# Editing a minibinder against an HxlR-type helix-turn-helix protein

An arginine on one of the target's helices faces the binder, part of a site where arginines and lysines surround a phenylalanine, a pair of prolines and several valines. The target is a bacterial HTH hxlR-type domain-containing protein, and the binder is a helical chain of 76 residues. All structures and binding outcomes here are computed predictions rather than measurements.

Target sequence: MEAAISLIDGKWKCVILWHLFNEGTLRFNEIRKRVPSITQRMLTNQLRELEQDGIIHREVYPQVPPKVEYCLTDLGQSLEKILFALKQWGDAHIDQFGKLTLVDGHSNP

Starting binder sequence: SLEERKEQKVQEDKDLMQEQRDLYEEAMKNAGSEEERERIREEYLDNIEMIFEIYVYEADPESADRYYNIMMSFMQ

A model of the two together, with the target as the first chain:
Amino acid sequence: MEAAISLIDGKWKCVILWHLFNEGTLRFNEIRKRVPSITQRMLTNQLRELEQDGIIHREVYPQVPPKVEYCLTDLGQSLEKILFALKQWGDAHIDQFGKLTLVDGHSNP
Amino acid sequence: SLEERKEQKVQEDKDLMQEQRDLYEEAMKNAGSEEERERIREEYLDNIEMIFEIYVYEADPESADRYYNIMMSFMQ
């Protein structure tokens, strides 16, 4: 239990992985924009730990301006069931909380 | 030496960010609308962030502080 949790227990790690799972490959700035409360320094620290643990792959394209992309490894992809379970749990609680925020605009679910 | 390589890396970071700044300022001179200026600024800030990520990724904690401060100075 503790060993598995340590791979994803950073403040932002599960959120980062969720975006990579849904979108495949994202650039550094694209991840940051999807997590507005994270600073660039916090994001770099989280991504470095995830790469060192073999959960994500980092690719640098030596161009001008430079480009850095991230995607899930096979190990990262294997977290799919856990991420979906976390999403389902969150949806159940947000729905109770979100009744105050689900006012209108149900044109597409 | 190691310290000389660290200072060279910091200078490389600054030089790359300055190059992006110069391109940004030139593009802003030719911008014809507020929407164009916002796009030029967003692209500039994105480029500064990517340069920061490349230099900070393998940096020791003290150098990481230097790279962050450099990035913040170019984002103002």
């Amino acid at each position: 239990m503790e060993a598995a949790i340590s791979l994803i227990d950073g403040k932002w790690k599960c959120v980062i992985l969720w975006h990579l799972f849904n979108e495949g490959t994202l650039r550094f700035n694209e991840i940051r924009k999807r997590v507005p409360s994270i600073t660039q320094r916090m994001l770099t620290n989280q991504l470095r730990e995830l790469e060192q643990d073999g959960i994500i792959h980092r690719e640098v394209y030596p161009q001008v301006p430079p480009k850095v992309e991230y995607c899930l490894t096979d190990l990262g992809q294997s977290l799919e069931k856990i991420l979906f379970a976390l999403k389902q749990w969150g949806d159940a609680h947000i729905d109770q909380f979100g009744k105050l925020t689900l006012v209108d605009g149900h044109s597409n679910p | 030496s190691l310290e000389e390589r660290k200072e060279q890396k910091v200078q490389e970071d600054k030089d790359l960010m300055q190059e992006q700044r110069d391109l940004y300022e030139e593009a802003m001179k030719n911008a014809g609308s507020e929407e164009e200026r916002e796009r030029i600024r967003e692209e500039y800030l994105d480029n500064i962030e990517m340069i920061f990520e490349i230099y900070v990724y393998e940096a020791d904690p003290e150098s990481a502080d230097r790279y962050y401060n450099i990035m913040m100075s170019f984002m103002q």

Every edit is made in the binder. Each mutant is built on the current lead, the best design so far, and compared with it.

## 1. Ile51→Val + Met71→Ile

Binder Ile51 rests on target Pro66, and binder Met71 on target Gln40. True or false: this mutant and the current lead are predicted to bind about equally?

Result: False; predicted binding is far worse. No reliable pose emerges, and the old contacts do not explain why such mild edits cost so much.

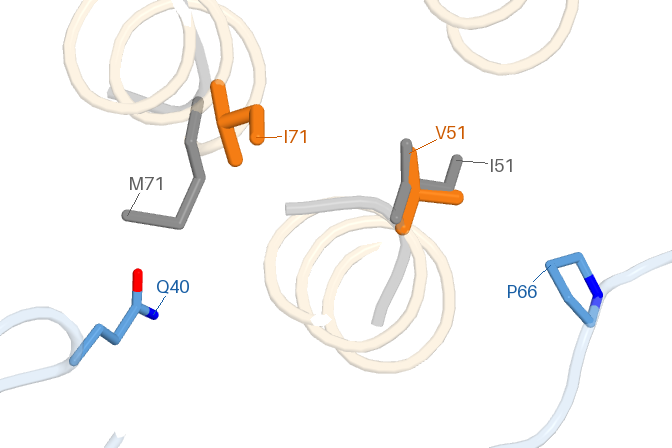
Ile51→Val + Met71→Ile near target Gln40 and Pro66, with old side chains gray, new ones orange and target residues blue. The close-ups each come from a single predicted structure, whose polar contacts are dashed; the description keeps to bonds found in a majority of the models.

## 2. Glu49→Ile + Ile54→Ala

Binder Glu49 lies against target Phe28, salt-bridges to Arg32 and hydrogen-bonds to Gln40. Binder Ile54 covers target Val60, Pro66 and Val68. Would this mutant be preferred over the current lead?

Result: No, the lead is predicted to bind far better. The mutant cannot be placed confidently. Losing either the charge or the hydrophobic bulk could be responsible.

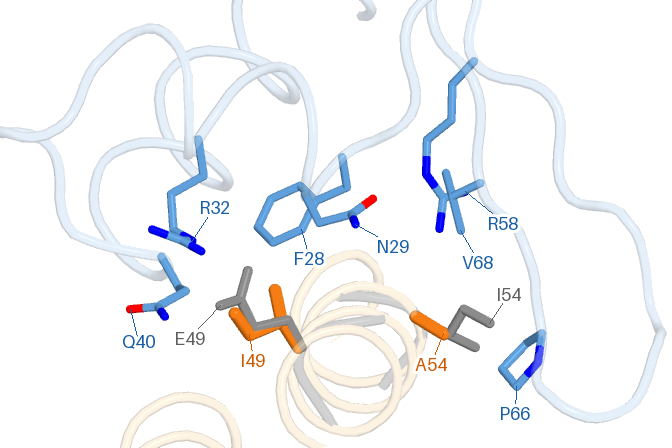
Glu49→Ile + Ile54→Ala, laid onto the earlier pose, near target Phe28, Arg32, Gln40, Pro66 and Val68.

## 3. Glu49→Gln + Phe52→Asn

Binder Glu49 pairs with target Arg32, while binder Phe52 leans on target Gln40. What is the expected effect on binding?

Result: It is expected to diminish, and the pose is uncertain. Glutamine keeps glutamate's shape without its charge, but the missing aromatic ring may matter too.

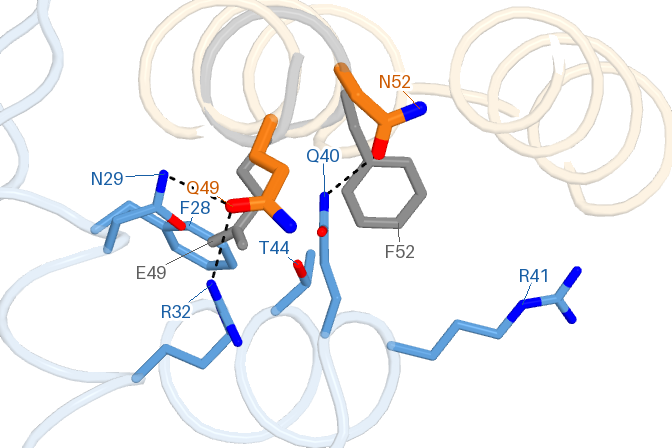
Glu49→Gln + Phe52→Asn near target Phe28, Arg32, Gln40 and Arg41.

## 4. Glu53→Gly

Binder Glu53 touches target Phe28 and Val68, salt-bridges to Arg58 and hydrogen-bonds to Tyr70. Would glycine strengthen the grip?

Result: No, the predicted grip is far weaker, with no dependable pose. Glycine can make none of these side-chain contacts and may also loosen the binder's second helix.

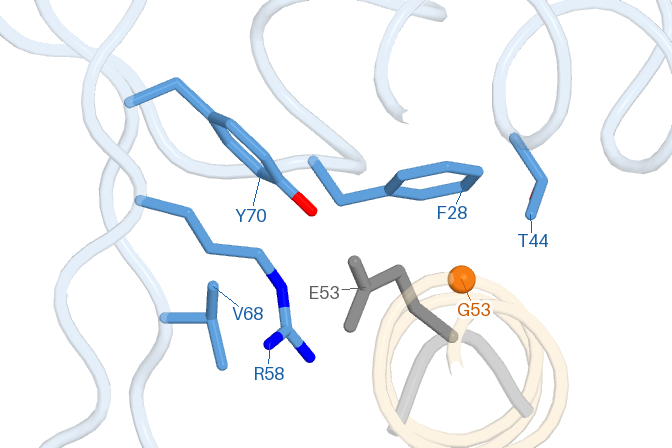
Glu53→Gly near target Phe28, Arg58, Val68 and Tyr70.

## 5. Phe52→His + Glu53→Asp

Binder Phe52 meets target Gln40, and binder Glu53 reaches target Arg58 and Tyr70. Should these edits leave binding intact, or change it?

Result: They change predicted binding, much for the worse, and leave the pose unresolved. Aspartate may be too short despite its charge, or histidine too polar.

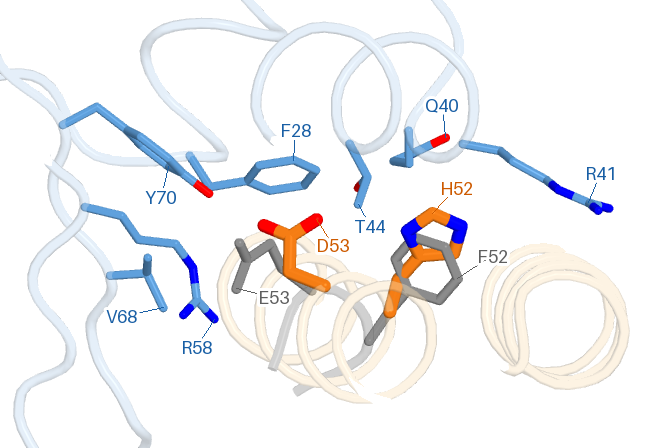
Phe52→His + Glu53→Asp, laid onto the earlier pose, near target Gln40, Arg58 and Tyr70.

## 6. Glu49→Tyr + Asp65→Ile

Binder Glu49 and Asp65 form salt bridges with target Arg32 and Arg41, respectively. True or false: the mutant binds about as well as the current lead in the prediction?

Result: False; it is predicted to bind far worse and finds no convincing pose. Stripping acids from a positively charged interface is the likely cost.

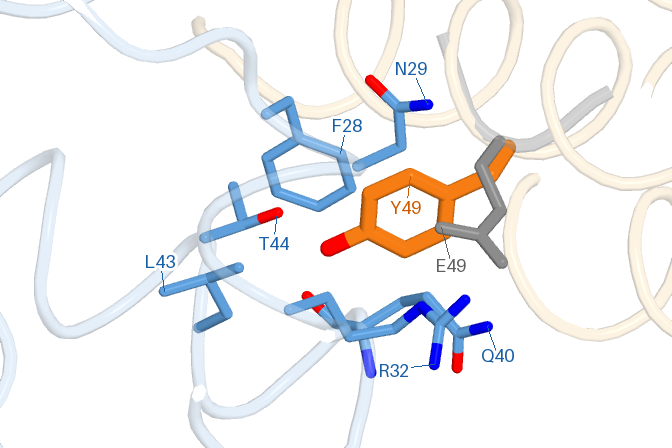
Glu49→Tyr, laid onto the earlier pose, near target Phe28, Arg32 and Gln40.

## 7. Met50→Gln + Tyr57→Phe

Binder Met50 lies along target Arg27, Asn29 and Lys67. Binder Tyr57 contacts target Arg48, Glu51 and Arg58, with a hydrogen bond to Glu51. Would this mutant be preferred?

Result: No; predicted binding is about equal, so the lead stays. Gln50 only grazes the target, while binder Gln20 picks up target Pro65. Phe57 loses the bond to Glu51 but keeps the packing and a backbone hydrogen bond to target Arg48, suggesting that the ring matters more than the hydroxyl.

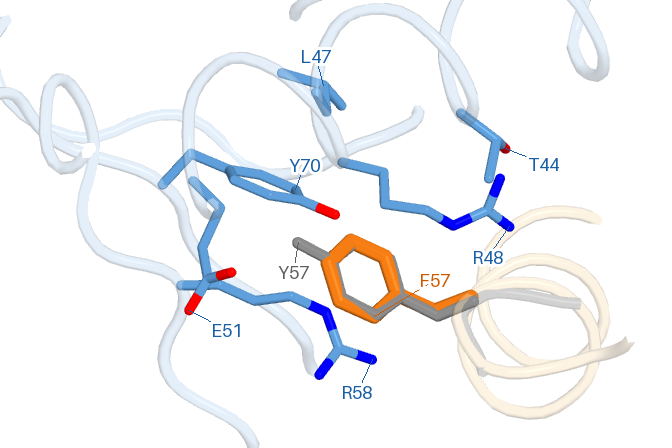
Tyr57→Phe near target Arg48, Glu51 and Arg58.

## 8. Glu49→Ala + Met75→Arg

Binder Glu49 engages target Phe28, Arg32 and Gln40, whereas binder Met75 just brushes Gln40. What effect on binding is expected?

Result: A sharp decline is expected, with no trustworthy pose. Removing an acid and adding a base both plausibly work against this positive surface.

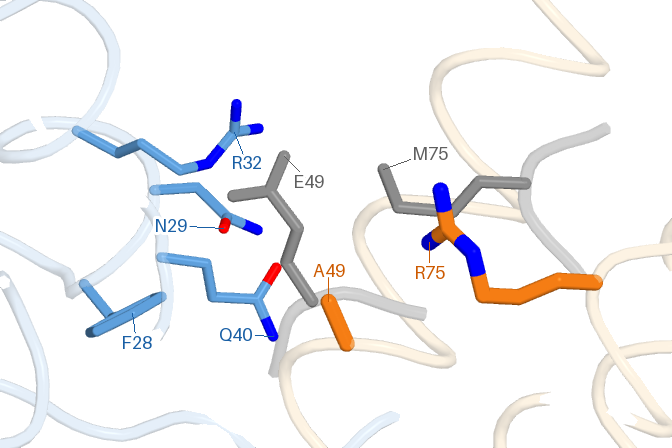
Glu49→Ala + Met75→Arg near target Phe28, Arg32 and Gln40.

## 9. Met50→Leu + Met71→Val

Binder Met50 contacts target Arg27, Asn29 and Lys67, and binder Met71 contacts target Gln40. Would these edits tighten the grip?

Result: No, the modelled grip weakens greatly and the pose is in doubt. As in mutant 1, position 71 receives a β-branched residue, which may suit the helix poorly, though neither mutant isolates it.

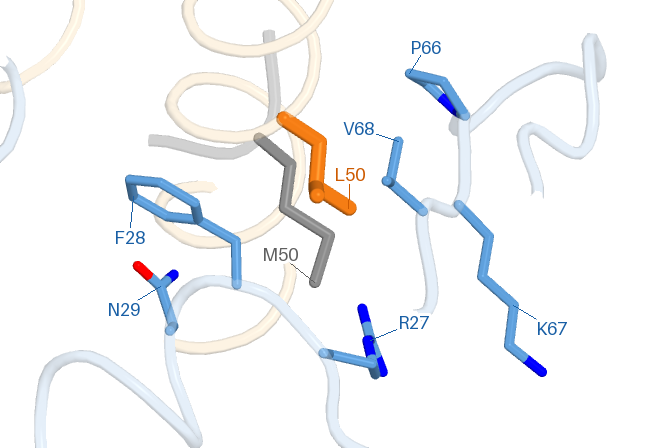
Met50→Leu near target Arg27, Asn29 and Lys67.

## 10. Asn47→Gln + Glu49→Lys

Binder Asn47 sits against target Pro65, and binder Glu49 pairs with target Arg32. Should binding stay intact, or change?

Result: Predicted binding becomes far worse, without a credible pose. Lysine would likely repel Arg32. Every replacement of Glu49 has fared worse, though always alongside another edit.

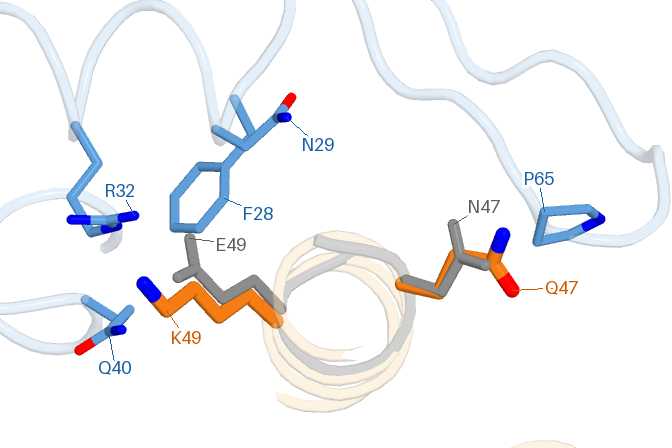
Asn47→Gln + Glu49→Lys, laid onto the earlier pose, near target Arg32, Gln40 and Pro65.

## 11. Pro61→Glu

Binder Pro61, in the third helix, has no consistent contact with the target. True or false: mutant and lead are predicted to bind about equally?

Result: True, and the edit is not kept. Glu61 gains a salt bridge to target Arg41, but binder Tyr57 stops packing against target Glu51, which may offset it.

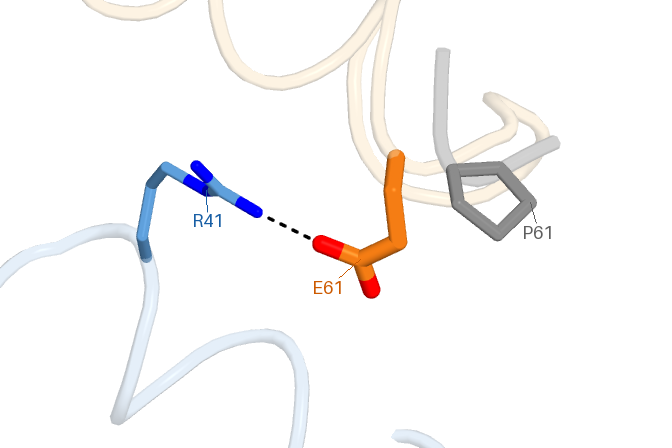
Pro61→Glu beside target Arg41.

## 12. Tyr68→Glu

Binder Tyr68 rests against target Arg41. Would the glutamate mutant be preferred over the current lead?

Result: Yes, it is predicted to bind better and becomes the lead. Glu68 keeps the packing and adds a salt bridge to Arg41, so the gain probably comes from complementing the charge without giving up contact.

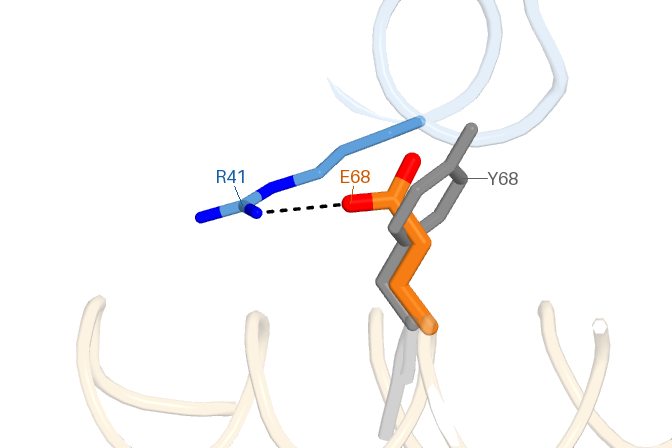
Tyr68→Glu beside target Arg41.

## 13. Asp46→Arg + Glu68→Leu

Binder Asp46 hydrogen-bonds to target Asn29 and salt-bridges to Lys33, while binder Glu68 pairs with target Arg41. What is the expected effect?

Result: Binding is expected to fall steeply, and no firm pose is found. Neither salt bridge can survive, and the new arginine probably repels target Lys33.

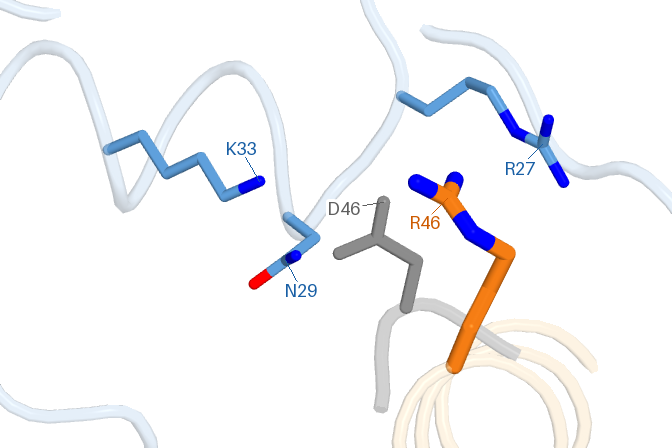
Asp46→Arg near target Arg27, Asn29 and Lys33.

## 14. Phe52→Met

In the current lead, binder Phe52 lies against target Gln40 and Arg41. Would methionine strengthen the grip?

Result: No, the predicted grip is far weaker. Met52 retains only Gln40. Packing is also lost between binder Glu49 and target Phe28, binder Ile54 and target Val60, and binder Glu68 and target Arg41. The rigid ring seems to seat the surrounding interface.

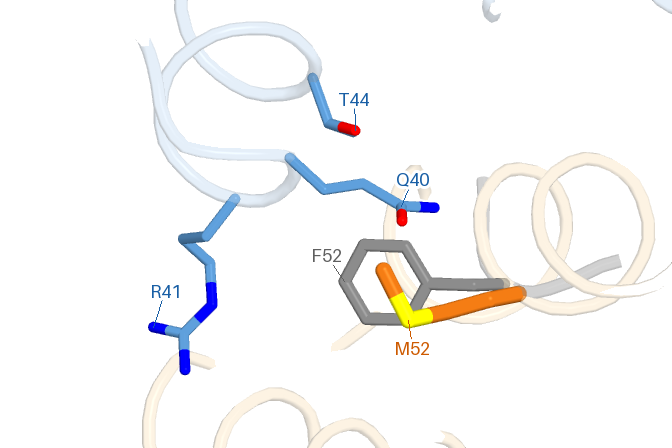
Phe52→Met near target Gln40, Arg41 and Thr44.

## 15. Ile54→Val + Pro61→Glu

Binder Ile54 covers target Val60, Pro66 and Val68, and binder Pro61 now skims target Arg41. Should these edits leave binding intact, or change it?

Result: They change predicted binding for the better, and both are carried forward. Val54 keeps only Pro66, but binder Met50 gains target Pro66 and Val68, and Glu61 salt-bridges to Arg41. Pro61→Glu alone was neutral on an earlier lead, so the benefit may come from valine or from the combination.

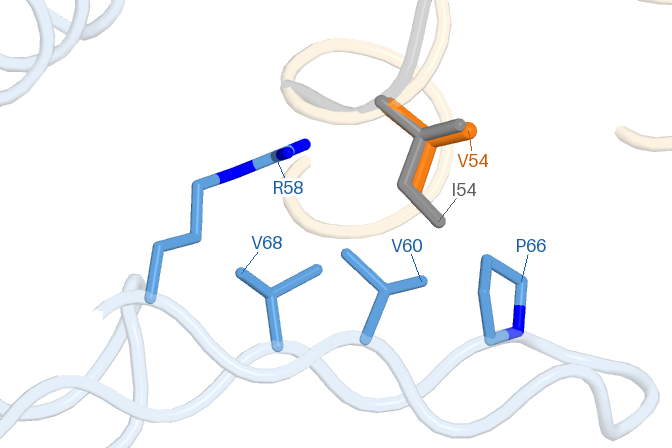
Ile54→Val near target Val60, Pro66 and Val68.

## 16. Val54→Ile + Tyr57→Thr

Binder Val54 touches target Pro66. Binder Tyr57 spans target Thr44, Arg48, Glu51 and Arg58. True or false: predicted binding stays about equal?

Result: False; it is predicted to be far worse. Ile54 regains target Val68 as binder Met50 loses target Pro66. Thr57 keeps the backbone bond to Arg48 but packs only against Arg58. Since earlier leads carried Ile54, the missing ring is the likelier cause.

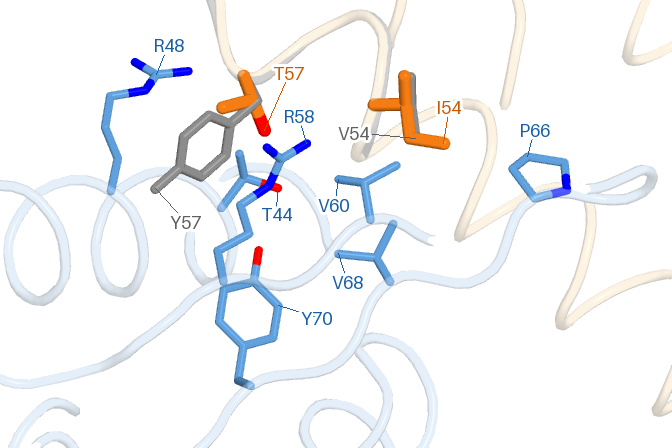
Val54→Ile + Tyr57→Thr near target Arg48, Arg58, Pro66 and Val68.

## 17. Met50→Glu + Val56→Ala

Binder Met50 contacts target Arg27, Pro66, Lys67 and Val68, and binder Val56 contacts target Thr44. Would this mutant be preferred?

Result: Yes, it is predicted to bind better and becomes the lead. Glu50 salt-bridges to target Arg27 and hydrogen-bonds to Asn29 and the Val68 backbone. Ala56 makes only faint contact, and binder Asp46 loses its hydrogen bond to target Asn29. The new polar network is a plausible reason, though neither edit is tested alone.

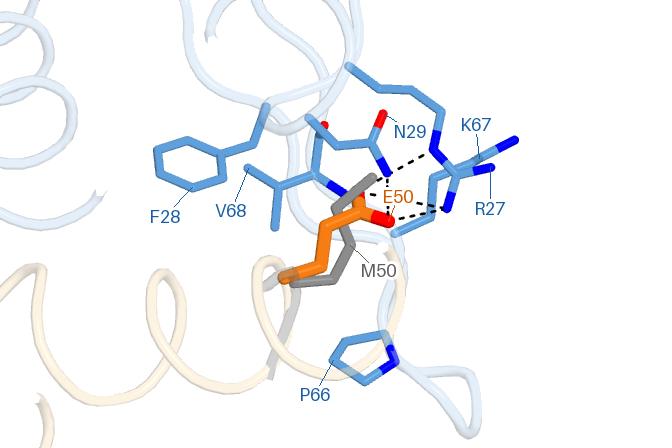
Met50→Glu near target Arg27, Asn29 and Val68.

## 18. Phe52→Leu + Glu53→Ile

Binder Phe52 leans on target Gln40 and Arg41, and binder Glu53 bonds to target Arg58 and Tyr70. What is the expected effect?

Result: Binding is expected to drop sharply, with no settled pose. Hydrophobic bulk apparently cannot replace the ring and the acid together, consistent with mutants 4 and 14.

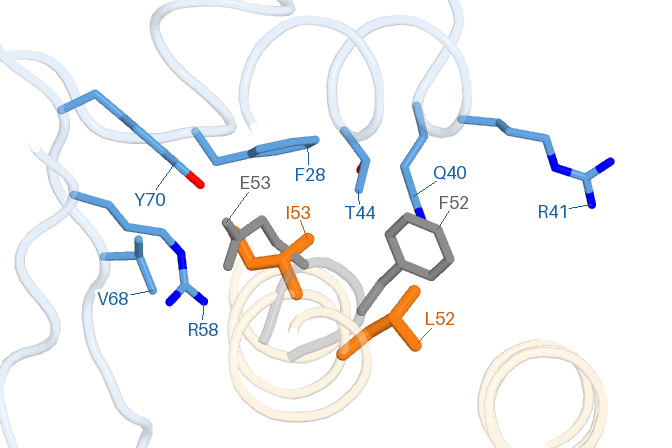
Phe52→Leu + Glu53→Ile near target Gln40, Arg41, Arg58 and Tyr70.

## 19. Asn47→Phe + Met75→Ser

Binder Asn47 rests on target Pro65, and binder Met75 lightly touches target Gln40. Would these edits strengthen the grip?

Result: No, the predicted grip is far weaker. Phe47 still meets Pro65, while Ser75 has no lasting contact. Binder Asp46 regains its bond to target Asn29, but binder Gln20 loses target Pro65, binder Glu50 its bond to the target backbone, and binder Phe52 its contact with target Arg41. The bulky ring may shift the binder, though serine could also contribute.

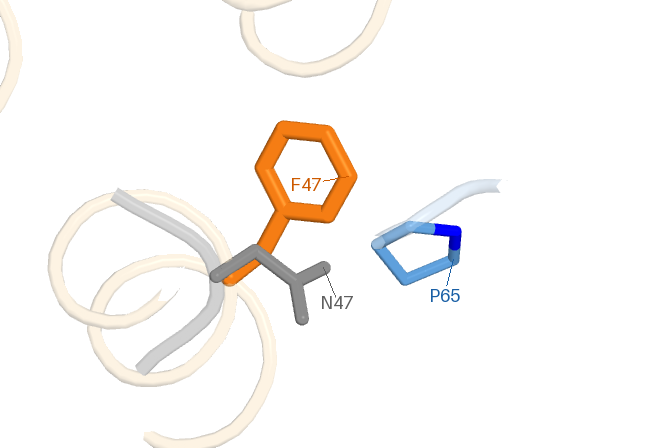
Asn47→Phe beside target Pro65.

## The best design

Mutant 17 is the best overall, with a confidently modelled interface and far better predicted binding than the start. It carries Met50→Glu + Ile54→Val + Val56→Ala + Pro61→Glu + Tyr68→Glu.

Final binder sequence: SLEERKEQKVQEDKDLMQEQRDLYEEAMKNAGSEEERERIREEYLDNIEEIFEVYAYEADEESADRYENIMMSFMQ

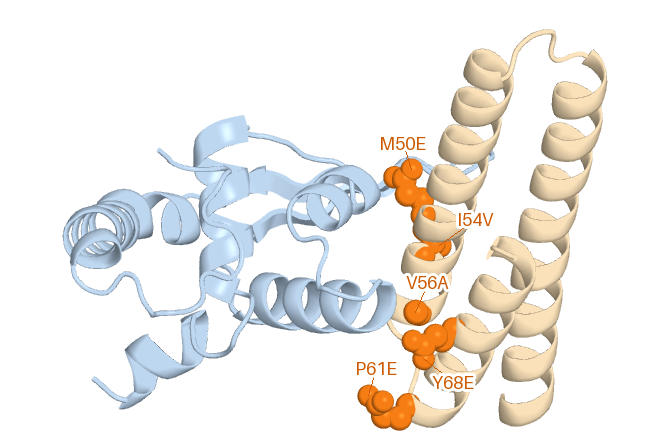
The final complex, with the target pale blue, the binder pale orange and side chains that differ from the start as orange spheres.

## What this target wants

The predictions favor acids facing the target's basic residues. On the binder's second helix, Glu42 and Asp46 meet target Lys33, Glu49 meets target Arg32, Glu50 meets target Arg27, and Glu53 meets target Arg58 and Tyr70. On its third helix, Glu61, Asp65 and Glu68 gather around target Arg41. Single edits support Glu53 and Glu68 most directly.

They also favor phenylalanine at binder position 52, against target Gln40 and Arg41, and an aromatic ring at 57, against target Arg48 and Arg58. Binder Ile51 and Val54 supply hydrophobic contact with target Pro66, binder Asn47 rests on target Pro65, and binder Met71 on target Gln40.

The predictions argue against removing or reversing the interface acids, shortening Glu53, or giving up either aromatic ring. More tentatively, they disfavor β-branched residues at binder position 71 and a bulky ring at 47.